# An antibody Fv against the methyltransferase RsmD

The binder covered a largely polar surface of RsmD, a 16S rRNA guanine methyltransferase from Bacteroidota, where an exposed strand ran into a short helix and an acidic loop.

Target sequence: MRIIGGKFGRRRFNPPANNWPTRPTTDYAKEALYNILQNRIDFEETKMLDLFGGTGNHCYEFVSRGSTDVTYVDSFGKCIAFVRKTAKELDVENNLTVLKSDVFRFIKSADEQYDFIFADPPYHLKTLNQLPDLILDNGLLATDGILVIEHDQQNSFEEHKRFVDVRKYGGCIFSFFE

Starting Fv: VH: QVQLQQSGPGLVKPSGTLSLTCAVSGASISDDYWWSWVRQSPGRGLEWIGGIYGADSTIYSPSLKSRVTMSVDQPKNQFSLHLTSVTAADTAVYYCARKIKGDDYWGQGTLVTVSS VL: DIQLTQSPSSLSVSVGDRVTITCRASQAVYIYLAWYQQKPGKAPKLLLYAASNLQSGVPSRFSGSGSGTDFTLTISSLQPEDFATYYCQHPSLRSFFGGGTKVEIK

Here is the predicted structure of the unmutated complex.
Amino acid sequence: MRIIGGKFGRRRFNPPANNWPTRPTTDYAKEALYNILQNRIDFEETKMLDLFGGTGNHCYEFVSRGSTDVTYVDSFGKCIAFVRKTAKELDVENNLTVLKSDVFRFIKSADEQYDFIFADPPYHLKTLNQLPDLILDNGLLATDGILVIEHDQQNSFEEHKRFVDVRKYGGCIFSFFE
Amino acid sequence: QVQLQQSGPGLVKPSGTLSLTCAVSGASISDDYWWSWVRQSPGRGLEWIGGIYGADSTIYSPSLKSRVTMSVDQPKNQFSLHLTSVTAADTAVYYCARKIKGDDYWGQGTLVTVSS
Amino acid sequence: DIQLTQSPSSLSVSVGDRVTITCRASQAVYIYLAWYQQKPGKAPKLLLYAASNLQSGVPSRFSGSGSGTDFTLTISSLQPEDFATYYCQHPSLRSFFGGGTKVEIK
């Protein structure tokens, strides 16, 4: 995987993810997403939450583009270890908080708002269709904030009352909520 | 009923290490709560020191980060605070607490005096 | 960092009085503000969380309101056991406390 922009742009990472329960987002899908985001958010002023963060693809990108308050949440120990090691190597441990937790339990217990929330749940997750409501109804999204959920065509959120946009890049779909 | 019981010495010499332990009953320190340390002094009021989430993740106050560590003993259901290189400014009442939307359970408090 | 400024720092009141204490955050915290009561020699006791939710076992004379940056704790009719110091808190990942408000007998 590759960091696209910012201080660490063009850096590549090769996580030892052979049997990890993670899926790679294509470089094209990631580039398309960040082309949209760079025109909509000020990364330096954005408090970011990365749910189901995996190997850290999005949390690194935000920190690279100047975000100083990024929170990563995942339950898989090997991903946690990789992300903590990578944060140390990039010297960004002061900008990136890495939490090992069940994401649904984290959402219910959180008492903070975020300007940007990214969630990349496993595509087979039975409760995926409930995720926007869980995040939004627990008050995690700040006023004028953006929630992006990555999913495949087995889910659609276009009927959700807070849905605002969808972008599709092959089998990778980003649904936007406000 | 959840109870937090503190233990540790109340007198520490300058440049020494302050060490406190919080024993938890009625809940597991592996539960998805923040298990925190807070101190209180006349000059600083209530000051958060750091926390452990789910017996795993730690976050420390930036002003204390270079001198503080926290740890868990899961078999004993305990978590601990270590603050190194103490000075008289570290004299305070130290509390452990459990946090979910607020600190709903507190230890009894331990006055730690830093004096030669 | 977020600073919480409590007002007043102290007040002298009588039993039966309506007491109002304010807490102002340096940044918006939505509704994530807690209130505590502390008596001498004891740990703080949680009264309210998420601005207005009463903690179990806390008398209904305590109430809270506010969102964003401005929050209020109200004691509708002060009782003898309510003389104490009151603190606000933003219970974020890095928790922040107000400076306290001492409520004293007149």
């Amino acid at each position: 995987m590759r960091i696209i922009g910012g201080k660490f742009g063009r850096r590549r990472f090769n996580p030892p993810a052979n049997n990890w329960p993670t899926r790679p987002t294509t470089d094209y899908a990631k580039e398309a997403l960040y082309n949209i985001l760079q025109n909509r958010i000020d990364f330096e002023e954005t408090k970011m939450l990365d749910l189901f963060g995996g190997t850290g693809n999005h949390c690194y990108e935000f920190v690279s583009r100047g975000s100083t308050d990024v929170t990563y949440v995942d339950s898989f120990g090997k991903c946690i270890a990789f992300v903590r090691k990578t944060a140390k190597e990039l010297d960004v441990e002061n900008n990136l908080t890495v939490l090992k937790s069940d994401v649904f339990r984290f959402i219910k217990s959180a008492d903070e708002q975020y300007d940007f929330i990214f969630a990349d749940p496993p595509y087979h997750l039975k409760t995926l269709n409930q995720l926007p409501d869980l995040i939004l109804d627990n008050g995690l999204l700040a006023t004028d904030g953006i929630l992006v959920i990555e999913h495949d065509q087995q889910n659609s959120f276009e009927e959700h009352k807070r849905f605002v946009d969808v972008r599709k890049y092959g089998g990778c779909i980003f649904s936007f909520f406000e | 009923q959840v109870q937090l019981q503190q233990s540790g010495p109340g007198l520490v010499k300058p440049s020494g290490t302050l060490s406190l332990t919080c024993a938890v009953s009625g809940a597991s320190i592996s539960d998805d709560y923040w298990w925190s340390w807070v101190r209180q002094s006349p000059g600083r009021g209530l000051e958060w020191i750091g926390g452990i989430y789910g017996a795993d993740s730690t976050i420390y106050s930036p002003s204390l980060k270079s001198r503080v560590t926290m740890s868990v003993d899961q078999p004993k259901n305990q978590f601990s605070l270590h603050l190194t290189s103490v000075t008289a400014a570290d004299t305070a009442v130290y509390y452990c607490a459990r946090k979910i939307k607020g600190d709903d359970y507190w230890g009894q408090g331990t006055l730690v005096t830093v004096s030669s | 960092d977020i600073q919480l400024t409590q007002s007043p720092s102290s007040l002298s009141v009588s039993v039966g009085d309506r007491v109002t204490i304010t807490c102002r955050a340096s940044q918006a915290v939505y509704i994530y503000l807690a209130w505590y009561q502390q008596k001498p020699g004891k740990a703080p006791k949680l009264l309210l969380y998420a601005a207005s939710n009463l903690q179990s076992g806390v008398p209904s004379r305590f109430s809270g309101s506010g969102s964003g940056t401005d929050f209020t704790l109200t004691i509708s009719s002060l009782q003898p056991e309510d003389f104490a110091t009151y603190y606000c808190q933003h219970p974020s990942l890095r928790s922040f406390f107000g400076g306290g408000t001492k409520v004293e007998i007149k």

Structures and effects alike were computed, not measured, with each effect judged by comparing modelled interfaces. Numbering runs sequentially along each chain. Binder residues are marked heavy or light, and unmarked ones belong to the target. Each candidate was built on, and compared with, the current lead, initially the starting Fv.

## Heavy CDR1 and the CDR3 loops

The first candidate had valine in place of heavy Asp32, proline in place of heavy Lys101 and isoleucine in place of light Leu93. The aspartate had formed a salt bridge with Arg105, the lysine had grazed Lys108, Ala110 and Asp111, and the leucine's backbone had hydrogen-bonded to Glu112. The set was predicted to destabilize the complex severely. Proline packed on Ser109 and Asp111, but the salt bridge and backbone bond disappeared, as did heavy CDR2's hydrogen bonds to Ser101 and Lys100, suggesting widespread disturbance.

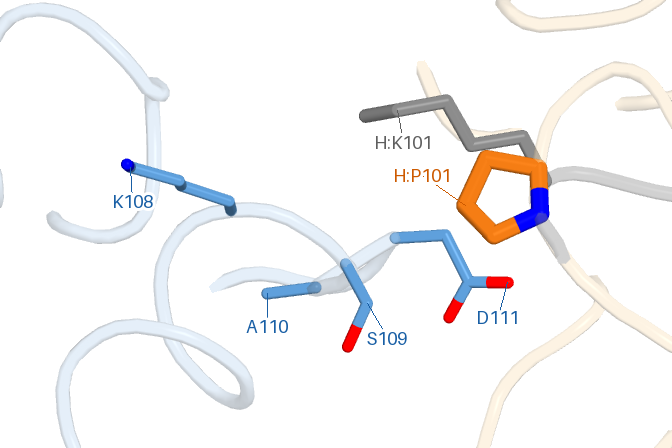
Proline in place of heavy Lys101 near Ser109 and Asp111, with the old side chain gray, the new one orange and target residues blue. Each close-up shows one of several predicted models, with close polar atoms joined by dashes; some don't hold up in repeat predictions, and the text doesn't count them.

Next came histidine in place of light Pro91, which had packed on Asp111, and tyrosine in place of light Leu93, the backbone partner of Glu112. Affinity was expected to fall. Histidine hydrogen-bonded to Asp111 and tyrosine to Thr71, but the backbone bond was lost, perhaps because the loop changed shape.

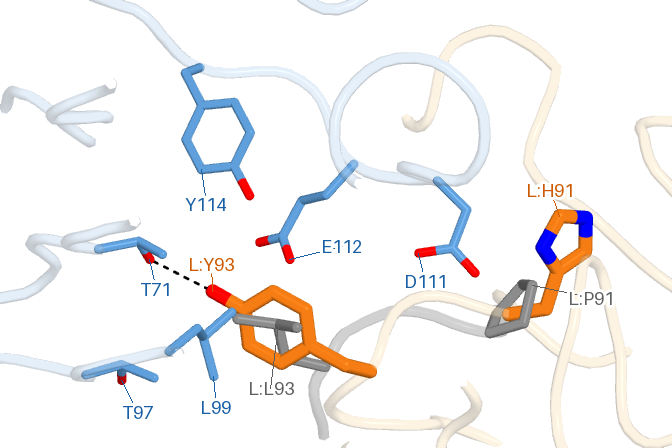
Histidine in place of light Pro91 and tyrosine in place of light Leu93, with Thr71, Asp111 and Glu112.

Tyrosine in place of light Leu93 was also paired with histidine in place of heavy Gly102, which had no lasting target contact. This was computed to be highly unfavorable. No reliable binding geometry emerged, so contacts could not explain it.

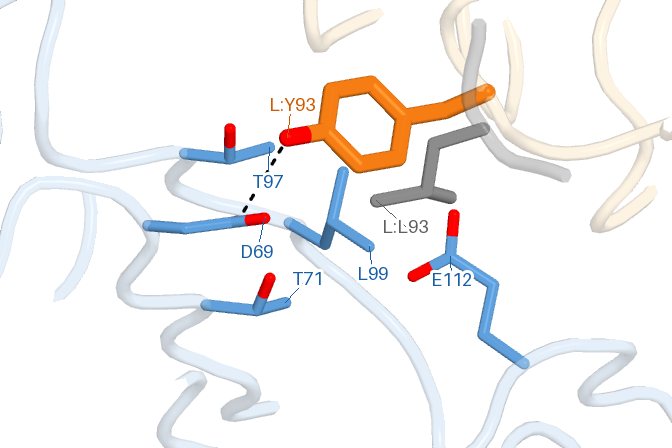
Tyrosine in place of light Leu93, with Thr71, Thr97 and Glu112.

## Contacts with the helix, strand and acidic loop

One candidate carried leucine in place of heavy Ile100, which had rested on Ser109, and tryptophan in place of light Tyr32, which had packed on Asp111 and Glu112 and hydrogen-bonded to the Asn138 and Gly139 backbones. Predicted to stabilize the complex, it became the current lead. Leucine kept the Ser109 contact, while tryptophan gave up those bonds but extended its packing to Ala110. The broader ring may have helped, though neither replacement was tested alone.

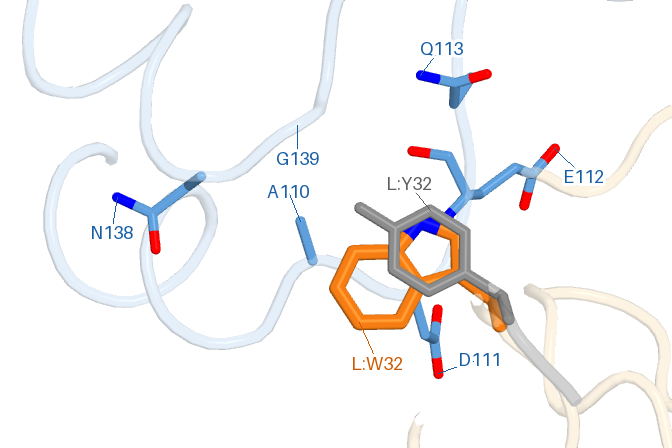
Tryptophan in place of light Tyr32, with Ala110, Asp111 and Glu112.

Glycine in place of heavy Ser57 came with isoleucine in place of light Tyr30. The serine had touched Leu99 and hydrogen-bonded to Arg84 and the Val98 and Lys100 backbones, and the tyrosine had lain against Gln113 and Gly139. A steep drop in affinity was expected. The Fv's placement became uncertain, plausibly because both sites lost their fit.

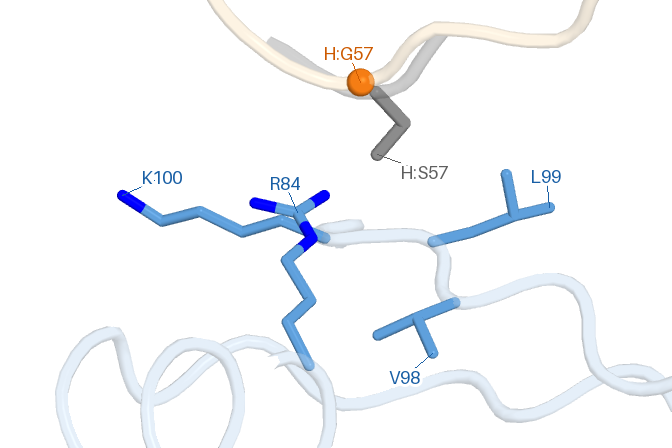
Glycine in place of heavy Ser57, overlaid on the earlier pose beside Arg84, Leu99 and Lys100.

Another candidate put alanine in place of heavy Leu100, which had touched Ser109, and tyrosine in place of light Trp32, which had covered Ala110 through Glu112. The pair was computed to be unfavorable. Tyrosine regained its Asn138 bond, but alanine appeared too short to reach the target, and heavy Lys101 also left Ser109.

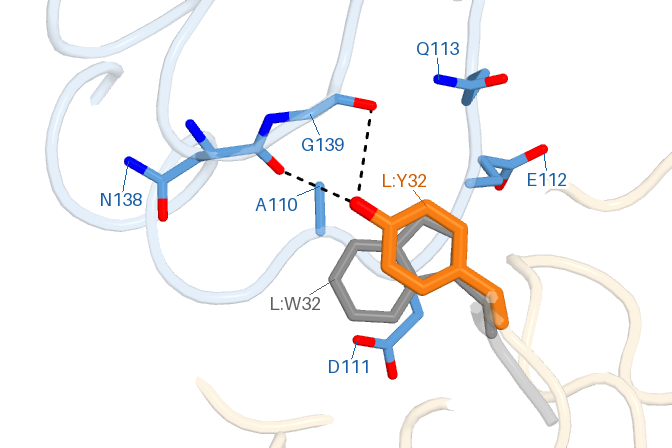
Tyrosine in place of light Trp32, with Asp111, Glu112 and Asn138.

Threonine in place of heavy Ser57, the partner of Arg84 and the strand, accompanied glutamine in place of light Ser92, which had packed on Glu112. Strong destabilization was predicted, and no dependable pose was found. Threonine retains a hydroxyl, so added bulk at either position was a possible cause.

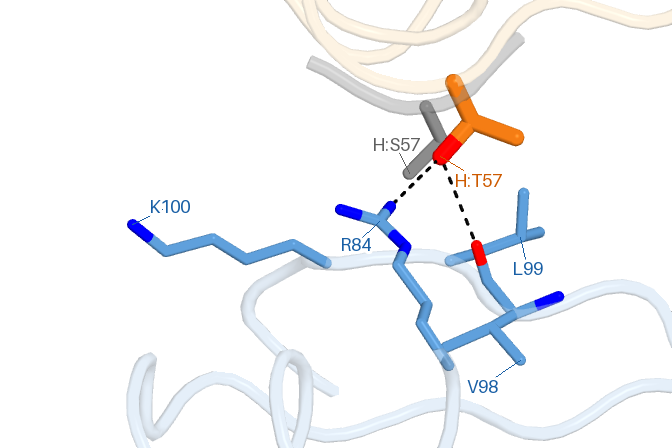
Threonine in place of heavy Ser57, with Arg84, Val98, Leu99 and Lys100.

Tyrosine in place of heavy Asp32, the salt-bridge partner of Arg105, was combined with glycine in place of light Ser92, which had touched Glu112. These replacements were expected to enhance affinity and were carried forward. Tyrosine packed on Ser101 and Arg105, and glycine's backbone hydrogen-bonded to Asp111. The salt bridge was evidently dispensable: aromatic rings can lie against arginine, and glycine may have let its loop approach more closely.

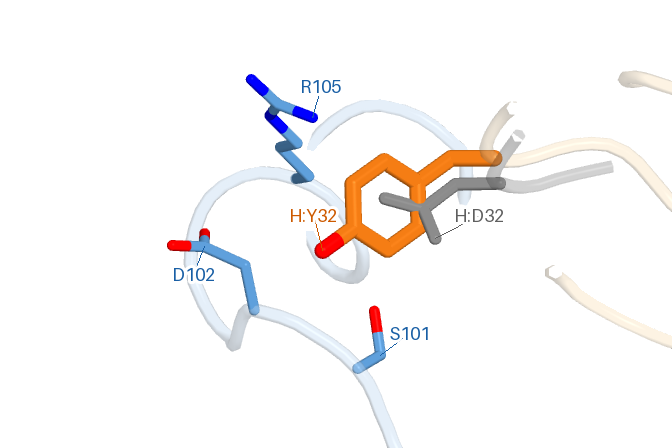
Tyrosine in place of heavy Asp32, with Ser101, Asp102 and Arg105.

A light-chain candidate had leucine in place of light Tyr30, isoleucine in place of light Trp32 and glutamine in place of light Leu93. The originals had touched, respectively, Gln113 and Gly139, Asp111 and Glu112, and Thr71 and Glu112. The computed effect was very unfavorable. Binding geometry was unresolved, possibly because two flat rings were removed together.

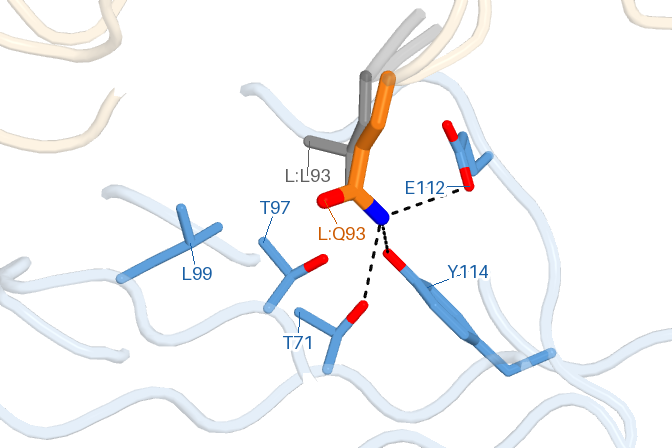
Glutamine in place of light Leu93, with Thr71, Thr97 and Glu112.

## Heavy CDR3 and CDR2

Arginine in place of heavy Lys99 and serine in place of heavy Asp104 altered residues without persistent target contacts. Predicted stability was essentially unchanged, and the current lead stayed. Arginine formed a salt bridge with Asp111, while serine remained out of contact. The cost of shedding water may have offset the new charge pair.

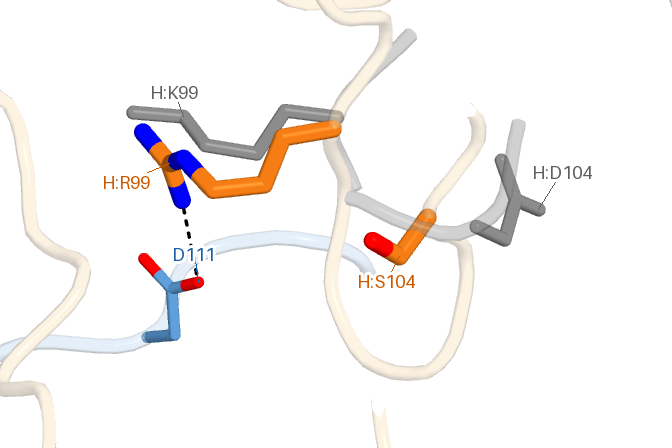
Arginine in place of heavy Lys99 and serine in place of heavy Asp104, with Asp111.

Aspartate in place of heavy Ser57, which had bonded to Arg84 and Lys100, came with methionine in place of heavy Ile59, which had packed on Thr97. The candidate was expected to reduce affinity sharply. Methionine kept its contact and aspartate formed a salt bridge with Arg84, but heavy Asp56 lost both its own bridge and its packing on Lys100. The adjacent acids probably competed.

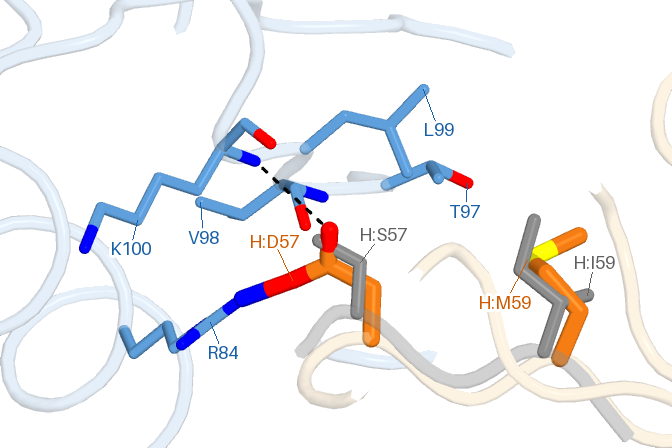
Aspartate in place of heavy Ser57 and methionine in place of heavy Ile59, with Arg84, Thr97 and Lys100.

Tryptophan in place of heavy Tyr53, which had packed on and hydrogen-bonded to Ser101, joined arginine in place of heavy Lys99 and proline in place of light Ser95, neither previously in steady contact. The trio was predicted to stabilize the complex and became the current lead. Tryptophan preserved both Ser101 interactions, arginine paired with Asp111, and proline stayed clear of the target. Heavy Tyr32, heavy Lys101 and light Trp32 gained hydrogen bonds to the Asp102, Ala110 and Gly139 backbones, respectively. Since arginine's earlier pairing had been neutral, the larger ring or a stiffer light loop may have contributed.

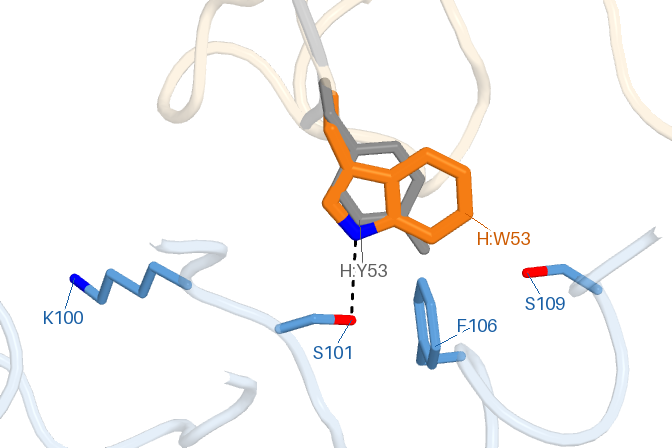
Tryptophan in place of heavy Tyr53, with Lys100, Ser101 and Phe106.

## Around Asp111 and Glu112

Histidine in place of light Tyr30, which had packed on Gln113 and Gly139, was tried with lysine in place of light His90, which had touched Glu112. The computed effect was neutral, leaving the current lead in place. Histidine kept both contacts, suggesting that a smaller ring sufficed, while lysine found no partner despite the acidic loop.

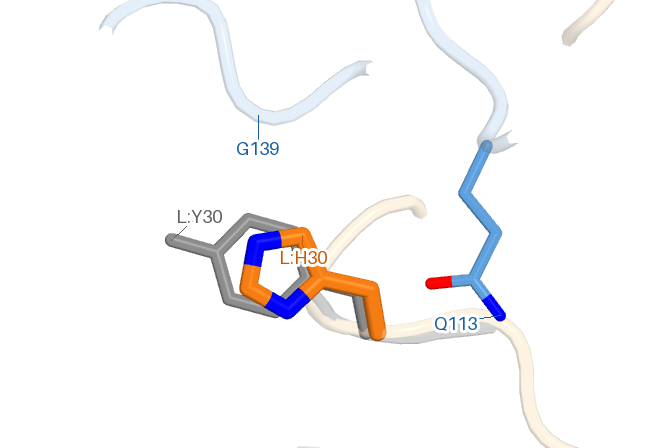
Histidine in place of light Tyr30, with Gln113 and Gly139.

Valine in place of light Pro91, which had rested on Asp111, accompanied phenylalanine in place of light Leu93, which had contacted Thr71 and Glu112. Marked destabilization was predicted. Valine still touched Asp111, and phenylalanine kept the Glu112 backbone bond while packing on Thr97. However, light Trp32 lost Gly139 and light His90 lost Glu112, suggesting a displaced light chain.

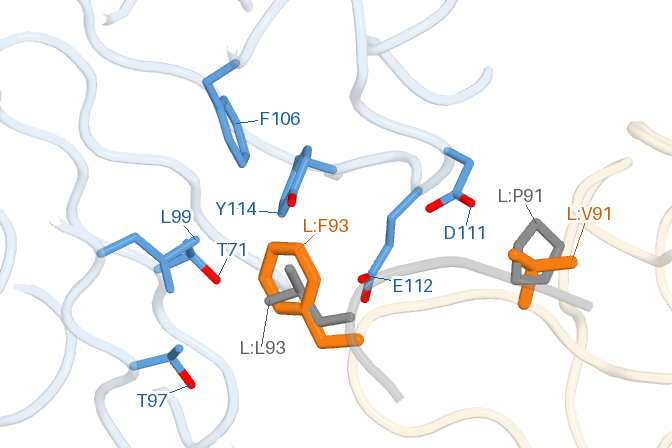
Valine in place of light Pro91 and phenylalanine in place of light Leu93, with Thr97, Asp111 and Glu112.

Leucine in place of heavy Lys101 was paired with tyrosine in place of light Leu93, the neighbor of Thr71 and Glu112. The lysine had packed on Ser109 and hydrogen-bonded to the Lys108 and Ala110 backbones. Affinity was expected to be much lower. Tyrosine bonded to Asp69, but the new leucine only brushed Ser109 and Asp111, and bonds to Asp102 and Gly139 vanished elsewhere. Losing an amine suited to carbonyls at the helix end probably contributed.

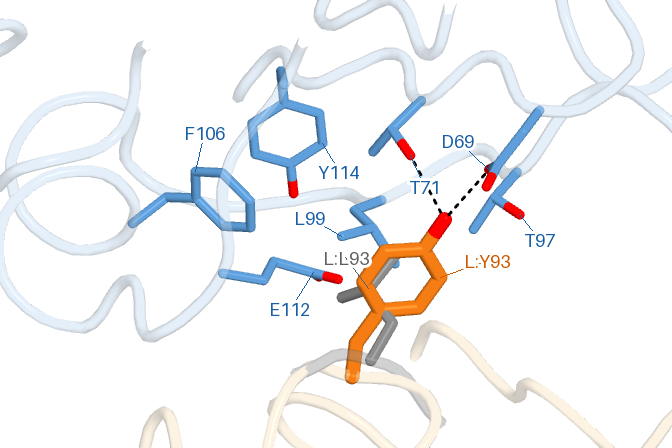
Tyrosine in place of light Leu93, with Asp69, Thr97 and Glu112.

Glutamate in place of light Trp32, which had spanned Asp111, Glu112 and Gly139, came with serine in place of light Gly92, the backbone partner of Asp111. This was computed to be unfavorable. Glutamate touched only Asp111, and serine traded the backbone bond for packing on Glu112. Reduced coverage and repulsion between acids were likely causes.

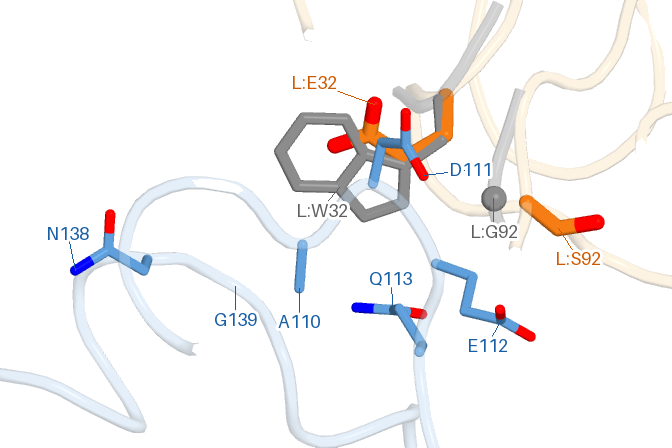
Glutamate in place of light Trp32 and serine in place of light Gly92, with Asp111, Glu112 and Gly139.

## The overall lead and the target's preferences

The best design carried heavy Tyr32, Trp53, Arg99 and Leu100 with light Trp32, Gly92 and Pro95. Its interface was modelled with confidence and predicted to be far more favorable than the starting one.

Final Fv: VH: QVQLQQSGPGLVKPSGTLSLTCAVSGASISDYYWWSWVRQSPGRGLEWIGGIWGADSTIYSPSLKSRVTMSVDQPKNQFSLHLTSVTAADTAVYYCARRLKGDDYWGQGTLVTVSS VL: DIQLTQSPSSLSVSVGDRVTITCRASQAVYIWLAWYQQKPGKAPKLLLYAASNLQSGVPSRFSGSGSGTDFTLTISSLQPEDFATYYCQHPGLRPFFGGGTKVEIK

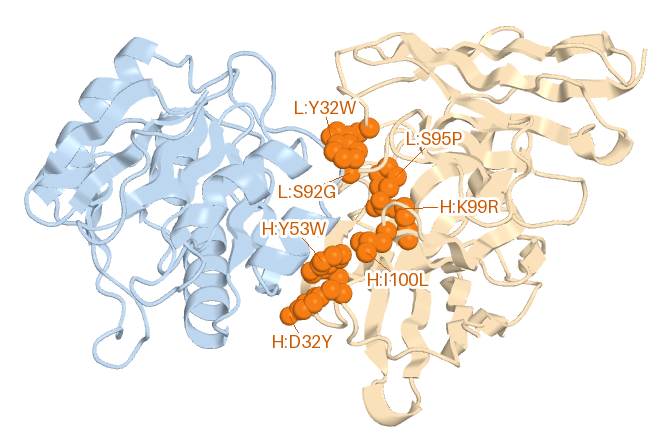
The final complex, with the target pale blue, the binder pale orange and side chains differing from the start as orange spheres.

Because replacements came in groups, individual preferences remained inferences. Along the strand and helix, the predictions favored aromatic rings at heavy 32 and 53, against Arg105 and Ser101, and an acid at heavy 56 beside a small serine at heavy 57, both engaging Arg84. They also favored leucine at heavy 100 to reach Ser109 and lysine at heavy 101 to bond with the nearby backbone.

At the acidic loop, they favored tryptophan at light 32, a ring at light 30, and proline, glycine and leucine at light 91 to 93, with backbone bonds to Asp111 and Glu112. Arginine at heavy 99 fitted against Asp111 without demonstrated benefit of its own.

The predictions argued against a second acid beside heavy Asp56, an acid at light 32, and stripping the rings from light CDR1. Every candidate that replaced heavy Ser57, heavy Lys101, light Pro91 or light Leu93 was computed to be unfavorable, even when it gained a hydrogen bond or salt bridge.